Mutations in a nanobody designed against CheW

The binder covered a surface made largely of β-strands on the purine-binding chemotaxis protein CheW from Marinilabiliaceae. All structures and outcomes described here were computed, and none was measured.

Target: MSNNDANKINSYLSFRLGEEIFALHVSKVHKILEVTNITEVPRSPDYMKGVINLRGNVLPVVDARVKFGMSPIEKTKSTSILVTEINVGGEDVMVGLMVDGVHSVLKLESEDLLPPPNIGNRYRSEFISNMARVKDKFFIVLNIDAVFSSEDQVSIKELSMVKEHVINENATVETDPASMK

Starting nanobody: QVQLVESGGGPVEAGGSLRLSCAASGRTSSIESMAWFRQAPGKEREFLSVLYFRLDYTSIADSVKGRFTMSRDPAKITVYLQMNGLKPEDTAVYYCAAAREPFGGGPDDPDSYDDWGQGTQVTVSS

Structure prediction before any mutation:
């Protein structure tokens, strides 16, 4: 499947934060990485795990649990980084979203989508575009562009533009000709 | 119009290892994912693993986690299933499958896949 399907595809990547299953439109996800050494950034927000080197570029990595007001992720073999794309001032910027685990890619039709929950409980509901239900399973559908405030977006963009002097560490992704950008 | 050819099956002693491969040919640029299934005599097809090419991500079924590993050739559309610590209950025909897009049933639903190989027999002796 090529880029031609982006407009038609109701495809979502499902993943876990704690006990909850989340989903993110697959067009916002460029690839999935295993967690490796992350270089901490001094004086960064508590949700900022740090940065990693991705093909010579700096990828800021955010702890998704902390961003949502949950306790920090405890690393396991299933812990993953979703390489996501956000729009900052008209420019596309890459950010790593660390999650507890990745499940699968699902096709969600419009009839599978439900209104966002009318709650502001344990999760920041402003990040949620919909709930979804498929085969008696419920998913929390995220709007990735809403997850990051204006201040977050500026910080992420600045970190992603820092090069070279942090790239010597923590290379996490092999060069693969089949990888897509 | 994707053709899938499995290989690497055969007899093996319990505790042994095998590496299956599945080569895809034809319209391979349309493949989003490839999966391994197996079917023992008298049983339904059982999902083992899926690889999503664009995301470079592999998921493996709990029943074989720790023993089986799925991987891919970096240069071509070929996937592998490394099987370690084989047991007599792993005896089955192993199938490779490919999908052009996700189906609402998820990766463990055989109806999610557009193309299937003919299968390769794995026989584990005690």
């Amino acid at each position: 499947m090529s880029n031609n399907d982006a407009n038609k595809i109701n495809s979502y990547l499902s993943f876990r934060l704690g006990e909850e299953i989340f989903a993110l439109h697959v067009s916002k996800v460029h690839k999935i990485l295993e967690v490796t050494n992350i270089t901490e950034v001094p004086r960064s927000p508590d949700y900022m795990k740090g940065v990693i080197n991705l093909r010579g570029n700096v990828l800021p990595v955010v702890d998704a649990r902390v961003k949502f007001g949950m306790s920090p992720i405890e690393k396991t073999k299933s812990t993953s980084i979703l390489v996501t794309e956000i729009n900052v001032g008209g420019e596309d910027v890459m950010v790593g979203l660390m999650v507890d685990g990745v499940h699968s890619v699902l096709k969600l039709e419009s009839e599978d989508l439900l209104p966002p929950p009318n709650i502001g409980n344990r999760y920041r509901s402003e990040f949620i575009s919909n709930m979804a239900r498929v085969k008696d399973k419920f998913f929390i559908v995220l709007n990735i562009d809403a997850v990051f405030s204006s201040e977050d977006q500026v910080s992420i963009k600045e970190l992603s533009m820092v090069k070279e002097h942090v790239i010597n560490e923590n290379a996490t992704v092999e060069t693969d000709p089949a990888s897509m950008k | 119009q994707v053709q899938l050819v499995e290989s690497g099956g055969g007899p093996v002693e319990a505790g042994g290892s095998l590496r299956l491969s599945c080569a895809a040919s034809g319209r391979t640029s349309s493949i989003e994912s490839m999966a391994w299934f197996r079917q023992a005599p008298g049983k339904e097809r059982e999902f083992l693993s899926v690889l999503y090419f664009r995301l470079d991500y592999t998921s493996i079924a709990d029943s074989v986690k720790g023993r089986f590993t799925m991987s891919r050739d970096p240069a071509k559309i070929t996937v592998y299933l490394q099987m370690n610590g084989l047991k007599p209950e792993d005896t089955a025909v192993y199938y490779c499958a490919a999908a052009r897009e996700p189906f609402g049933g998820g990766p463990d639903d055989p109806d999610s896949y557009d193309d299937w190989g003919q299968g390769t027999q794995v026989t584990v002796s005690s």

Numbering is sequential along each chain, and residues belong to the binder unless assigned to the target. Initially, CDR2 lay against target V26, V29, I32 and V102 to V105, while CDR3 followed the latter strand toward target K107.

The first candidate carried G104F, at a CDR3 glycine that grazed target K107 and V134. The mutation was predicted to impair binding severely and was dropped. No reliable pose emerged, leaving the cause unclear.

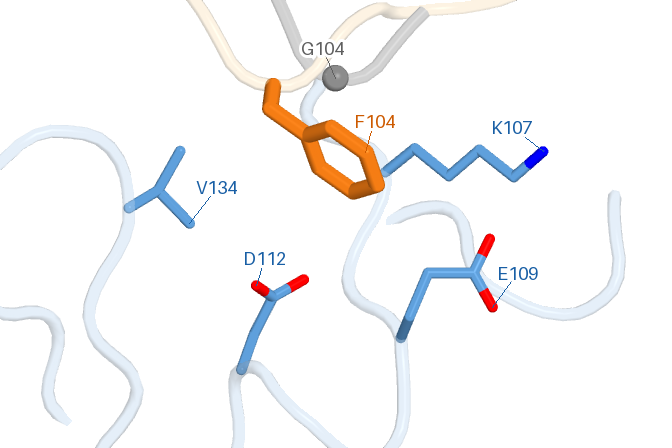
G104F near target K107, E109, D112 and V134, with the old side chain gray, the new one orange and target residues blue. Here and below, any dashes link polar atoms that lie close in one sampled model; a bond that most other predictions lack is treated as absent in the text.

F103A removed a CDR3 ring that only brushed target K107. The modelled bond with the target was stronger than in the starting design, and this became the best design so far. The pose shifted, A103 lightly touched target L106 and K107, and L55 lost its packing on target V26. Shedding a little-used ring may have let the loop settle differently.

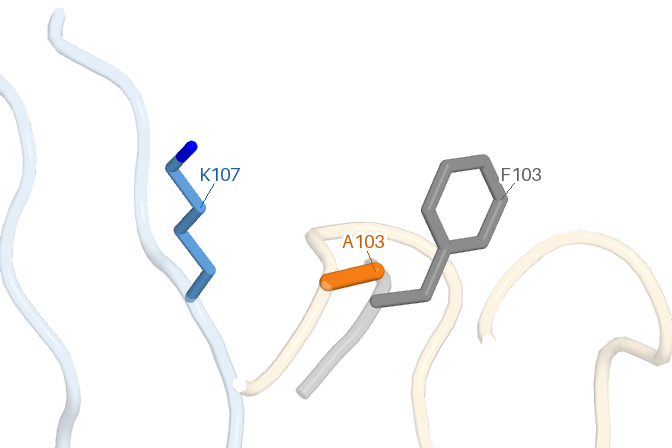
F103A beside target K107.

The next candidate combined S59N and G104F. In CDR2, S59 had hydrogen-bonded to the backbone of target H103, while G104 had skimmed target K107 and V134. The variant was predicted to engage the target more strongly than the best design so far, and both mutations were kept. N59 retained the hydrogen bond, and F104 packed against target K107 and E109. E101 gained a salt bridge to target K107 and P102 packed on target L106, although G105 lost a backbone hydrogen bond to target K135. Given the first candidate, F104 may have needed room made by A103, but N59 could also have contributed.

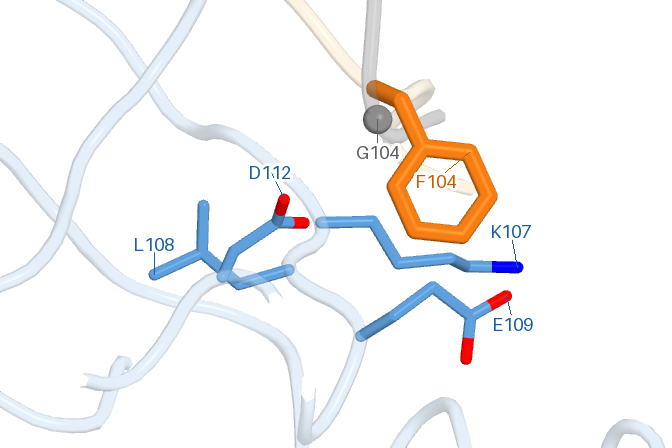
G104F with target K107, L108, E109 and D112.

P102I replaced a proline resting on target V105, L106 and K107. The binder carrying it showed a large loss of predicted affinity and was set aside. It could not be placed with confidence, perhaps because proline's rigid ring had shaped CDR3.

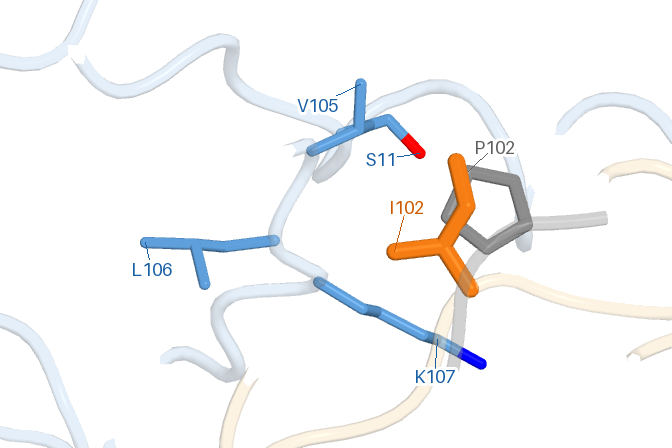
P102I near target S11, V105, L106 and K107.

A103F and F104G together restored two starting residues. A103 had formed a backbone-to-backbone hydrogen bond with target K107, and F104 had packed on target K107 and E109. The pair appeared to impair modelled binding and was not kept. Both positions now made only glancing contacts, suggesting that N59 alone could not account for the earlier gains.

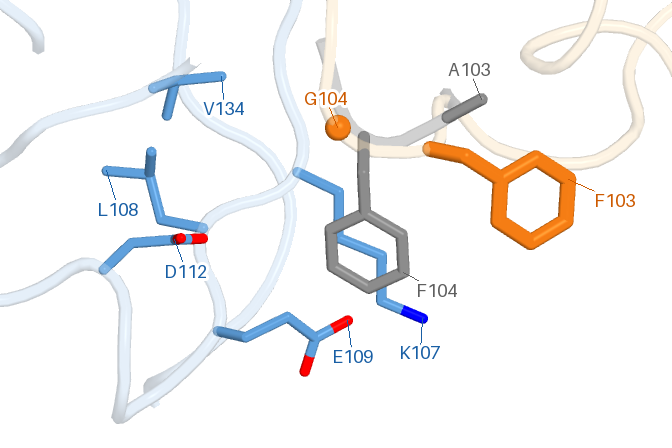
A103F and F104G with target K107, L108, E109, D112 and V134.

G105W enlarged a glycine in light contact with target K107, V134 and K135. The computed bond was far weaker than in the best design so far, which stood. W105 merely brushed target K135, and F104 no longer packed on target K107, so the bulky indole seemingly disturbed its neighbour while adding little.

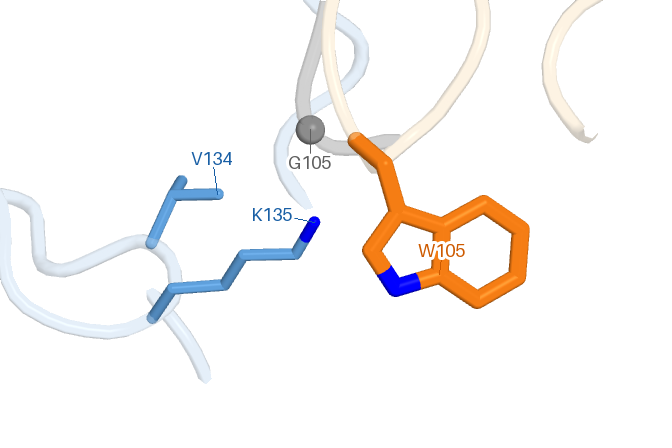
G105W near target V134 and K135.

D56N was paired with P102L. D56 had grazed target K31 and I32, and P102 had lain against target V105 to K107. This variant was predicted to engage the target much less strongly and was discarded. Its pose was uncertain, as with P102I, which again pointed to the proline, although D56N was never tested alone.

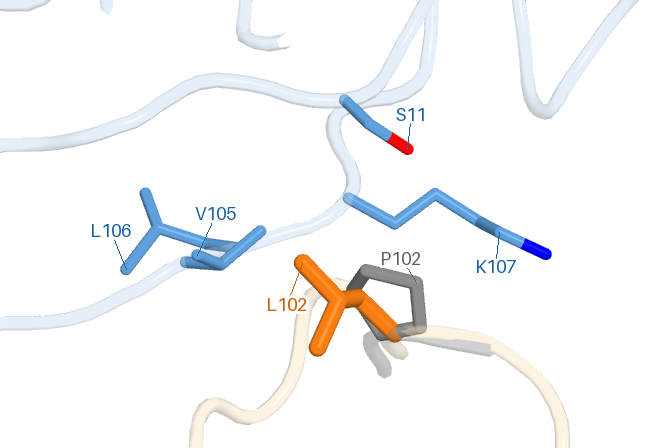
P102L laid onto the earlier pose, near target S11, V105, L106 and K107.

Y57S shortened a CDR2 tyrosine that packed on target I32 and V102 and hydrogen-bonded to the latter's backbone. Predicted affinity fell sharply, and the tyrosine stayed. No dependable pose was found. Serine keeps a hydroxyl but probably lacked the reach and nonpolar surface this site needed.

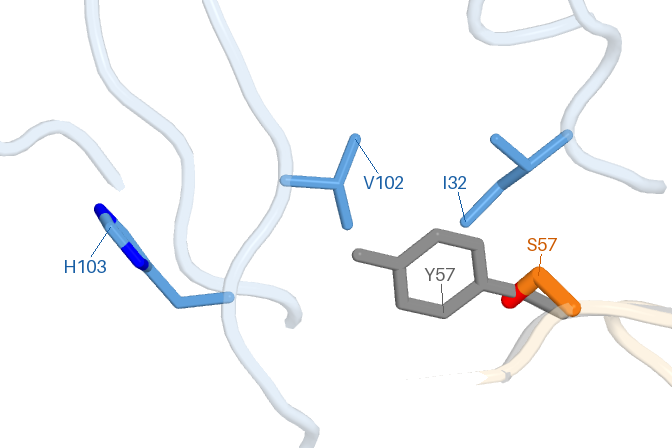
Y57S laid onto the earlier pose, near target I32, V102 and H103.

G106R placed a long, charged side chain where glycine had skimmed target V105 and L106. It appeared to impair modelled binding greatly and was rejected. The binder had no well-defined placement, possibly because the loop needed glycine's small size or flexibility.

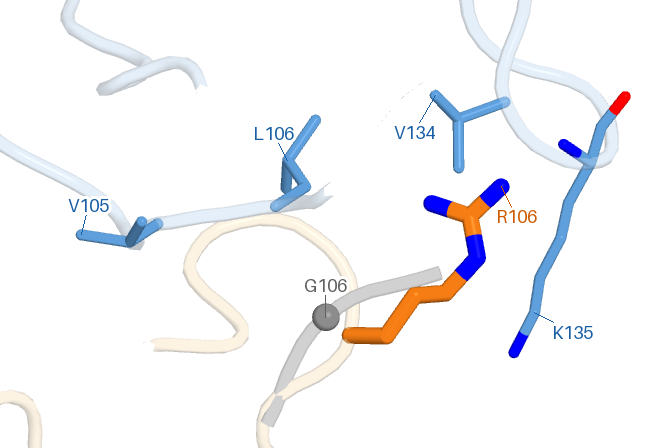
G106R laid onto the earlier pose, near target V105, L106, V134 and K135.

E101D and G106L came next. E101 had hydrogen-bonded to target N7 and both packed and formed a salt bridge with target K107, while G106 had touched the strand only lightly. The predicted bond was much weaker, and neither mutation was retained. L106 packed on target K137 and D109 gained a salt bridge to target K135, but D101 made no lasting contact. Aspartate was probably too short, though losing the glycine may also have mattered.

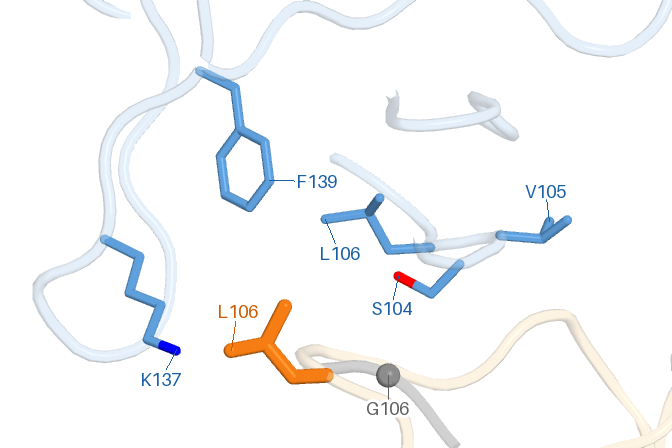
G106L with target S104, V105, L106, K137 and F139.

L55F was combined with P107Y. L55 had packed on target V29 and I32 and paired with the latter's backbone, while P107 had rested on target S104. Modelled engagement was far weaker than for the best design so far, which was unchanged. F55 additionally reached target L13 and V26 but lost the backbone pairing, and Y107 lay on target H103. Despite added packing elsewhere, Y52 and R54 lost hydrogen bonds to the backbones of target V105 and V29, respectively. Extra bulk may have pushed CDR2 out of alignment.

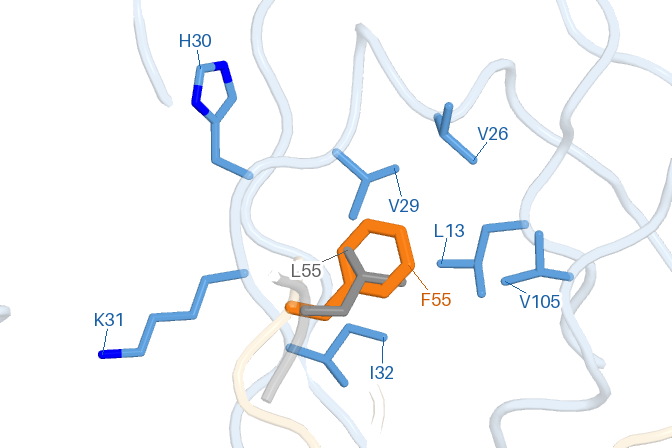
L55F among target L13, V26, V29, I32 and V105.

L55D and F104Y altered the leucine against target V29 and I32 and the ring against target K107 and E109. The binder showed a steep loss of computed affinity and was dropped. No trustworthy pose resulted. A charge among nonpolar residues was a plausible cause, but the added hydroxyl was not tested separately.

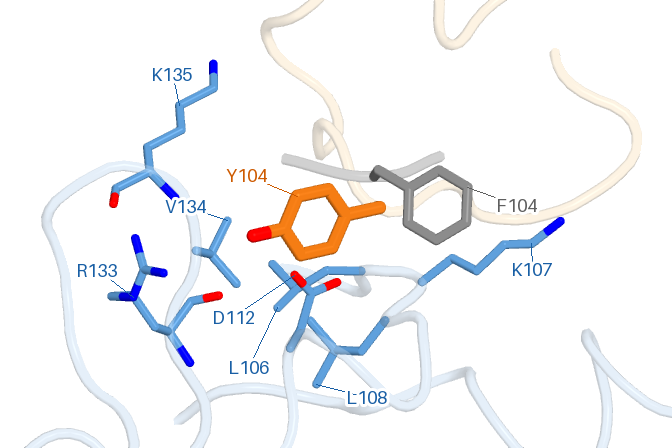
F104Y laid onto the earlier pose, near target K107, L108, D112 and V134.

E32Y and G105Y replaced a CDR1 glutamate without steady target contact and the glycine grazing target K107, V134 and K135. Together they appeared to improve predicted binding, giving a new best design so far. Y32 packed on target V105. Y105 paired with the backbone of target K107, packed on target L108 and D112, and hydrogen-bonded to that aspartate, while P102 lost its packing on target L106. Tyrosine's narrower ring and terminal hydroxyl may have suited this site better than tryptophan, though the two mutations shared the credit.

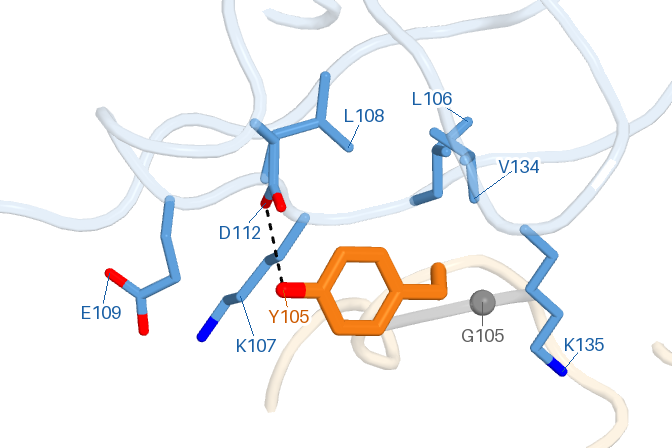
G105Y with target K107, L108, E109 and D112.

Y52F was paired with Y105P. Y52 had packed on target S104 and V105 and hydrogen-bonded to the latter's backbone, while Y105 had held target K107, L108 and D112. The modelled bond was far weaker, and both tyrosines stayed. The pose was unresolved. Either mutation could have removed hydrogen bonds, since phenylalanine lacks the hydroxyl and proline also lacks a backbone NH.

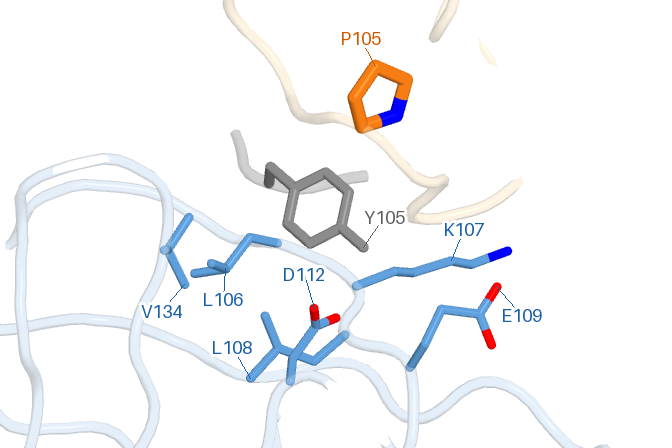
Y105P laid onto the earlier pose, near target K107, L108 and D112.

F104G and Y105G removed the rings lying on target K107 and E109 and on target L108 and D112, respectively. The variant was predicted to engage the target much less strongly and was not adopted. The pose shifted, G104 made only faint contacts, G105 hydrogen-bonded through its backbone to target K135, and P102 regained target L106. Y32 evidently could not compensate for the missing rings.

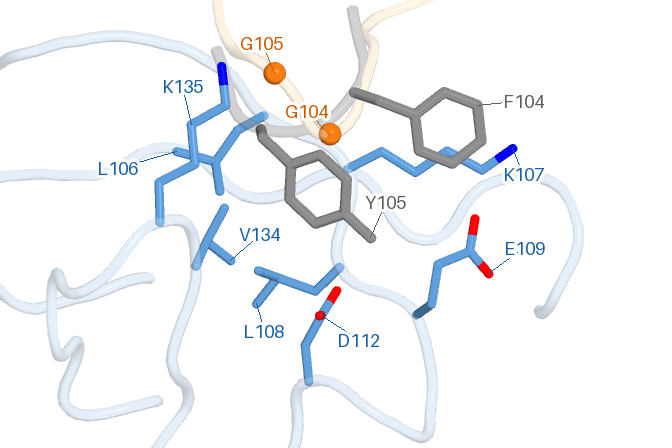
F104G and Y105G near target K107, L108, E109, D112 and K135.

The best design overall carried E32Y, S59N, F103A, G104F and G105Y. It was predicted to bind far better than the start, with a confidently modelled interface.

Final nanobody: QVQLVESGGGPVEAGGSLRLSCAASGRTSSIYSMAWFRQAPGKEREFLSVLYFRLDYTNIADSVKGRFTMSRDPAKITVYLQMNGLKPEDTAVYYCAAAREPAFYGPDDPDSYDDWGQGTQVTVSS

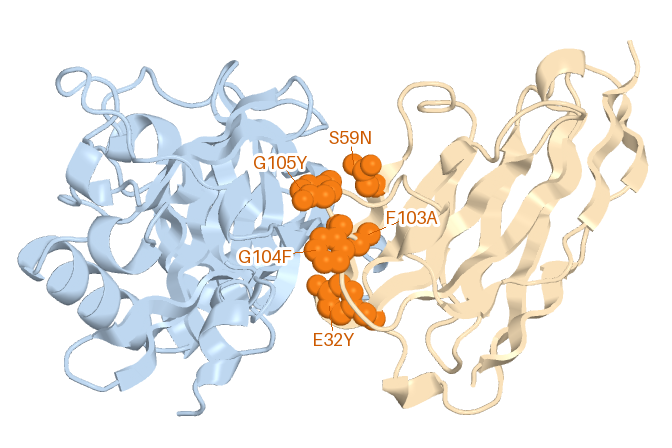
The final complex, with the target pale blue, the binder pale orange and side chains differing from the start as orange spheres.

The predictions favored a binder that hydrogen-bonded to the target's exposed backbone and packed closely beside it. In CDR2, Y52, R54, L55, Y57 and N59 made those bonds, with leucine at 55 and tyrosine at 57 covering the nonpolar patch around target I32, while Y32 in CDR1 covered target V105. In CDR3, the preferred arrangement was a glutamate at 101 long enough to reach target K107, proline at 102, a small residue at 103, phenylalanine at 104 and a tyrosine at 105 reaching target D112. The predictions argued against replacing P102 or G106, shortening Y57, placing tryptophan at 105, or adding F104 beside F103. On evidence from paired mutations only, they also disfavored charge or extra bulk at 55, a large ring at 107 and loss of the Y52 hydroxyl.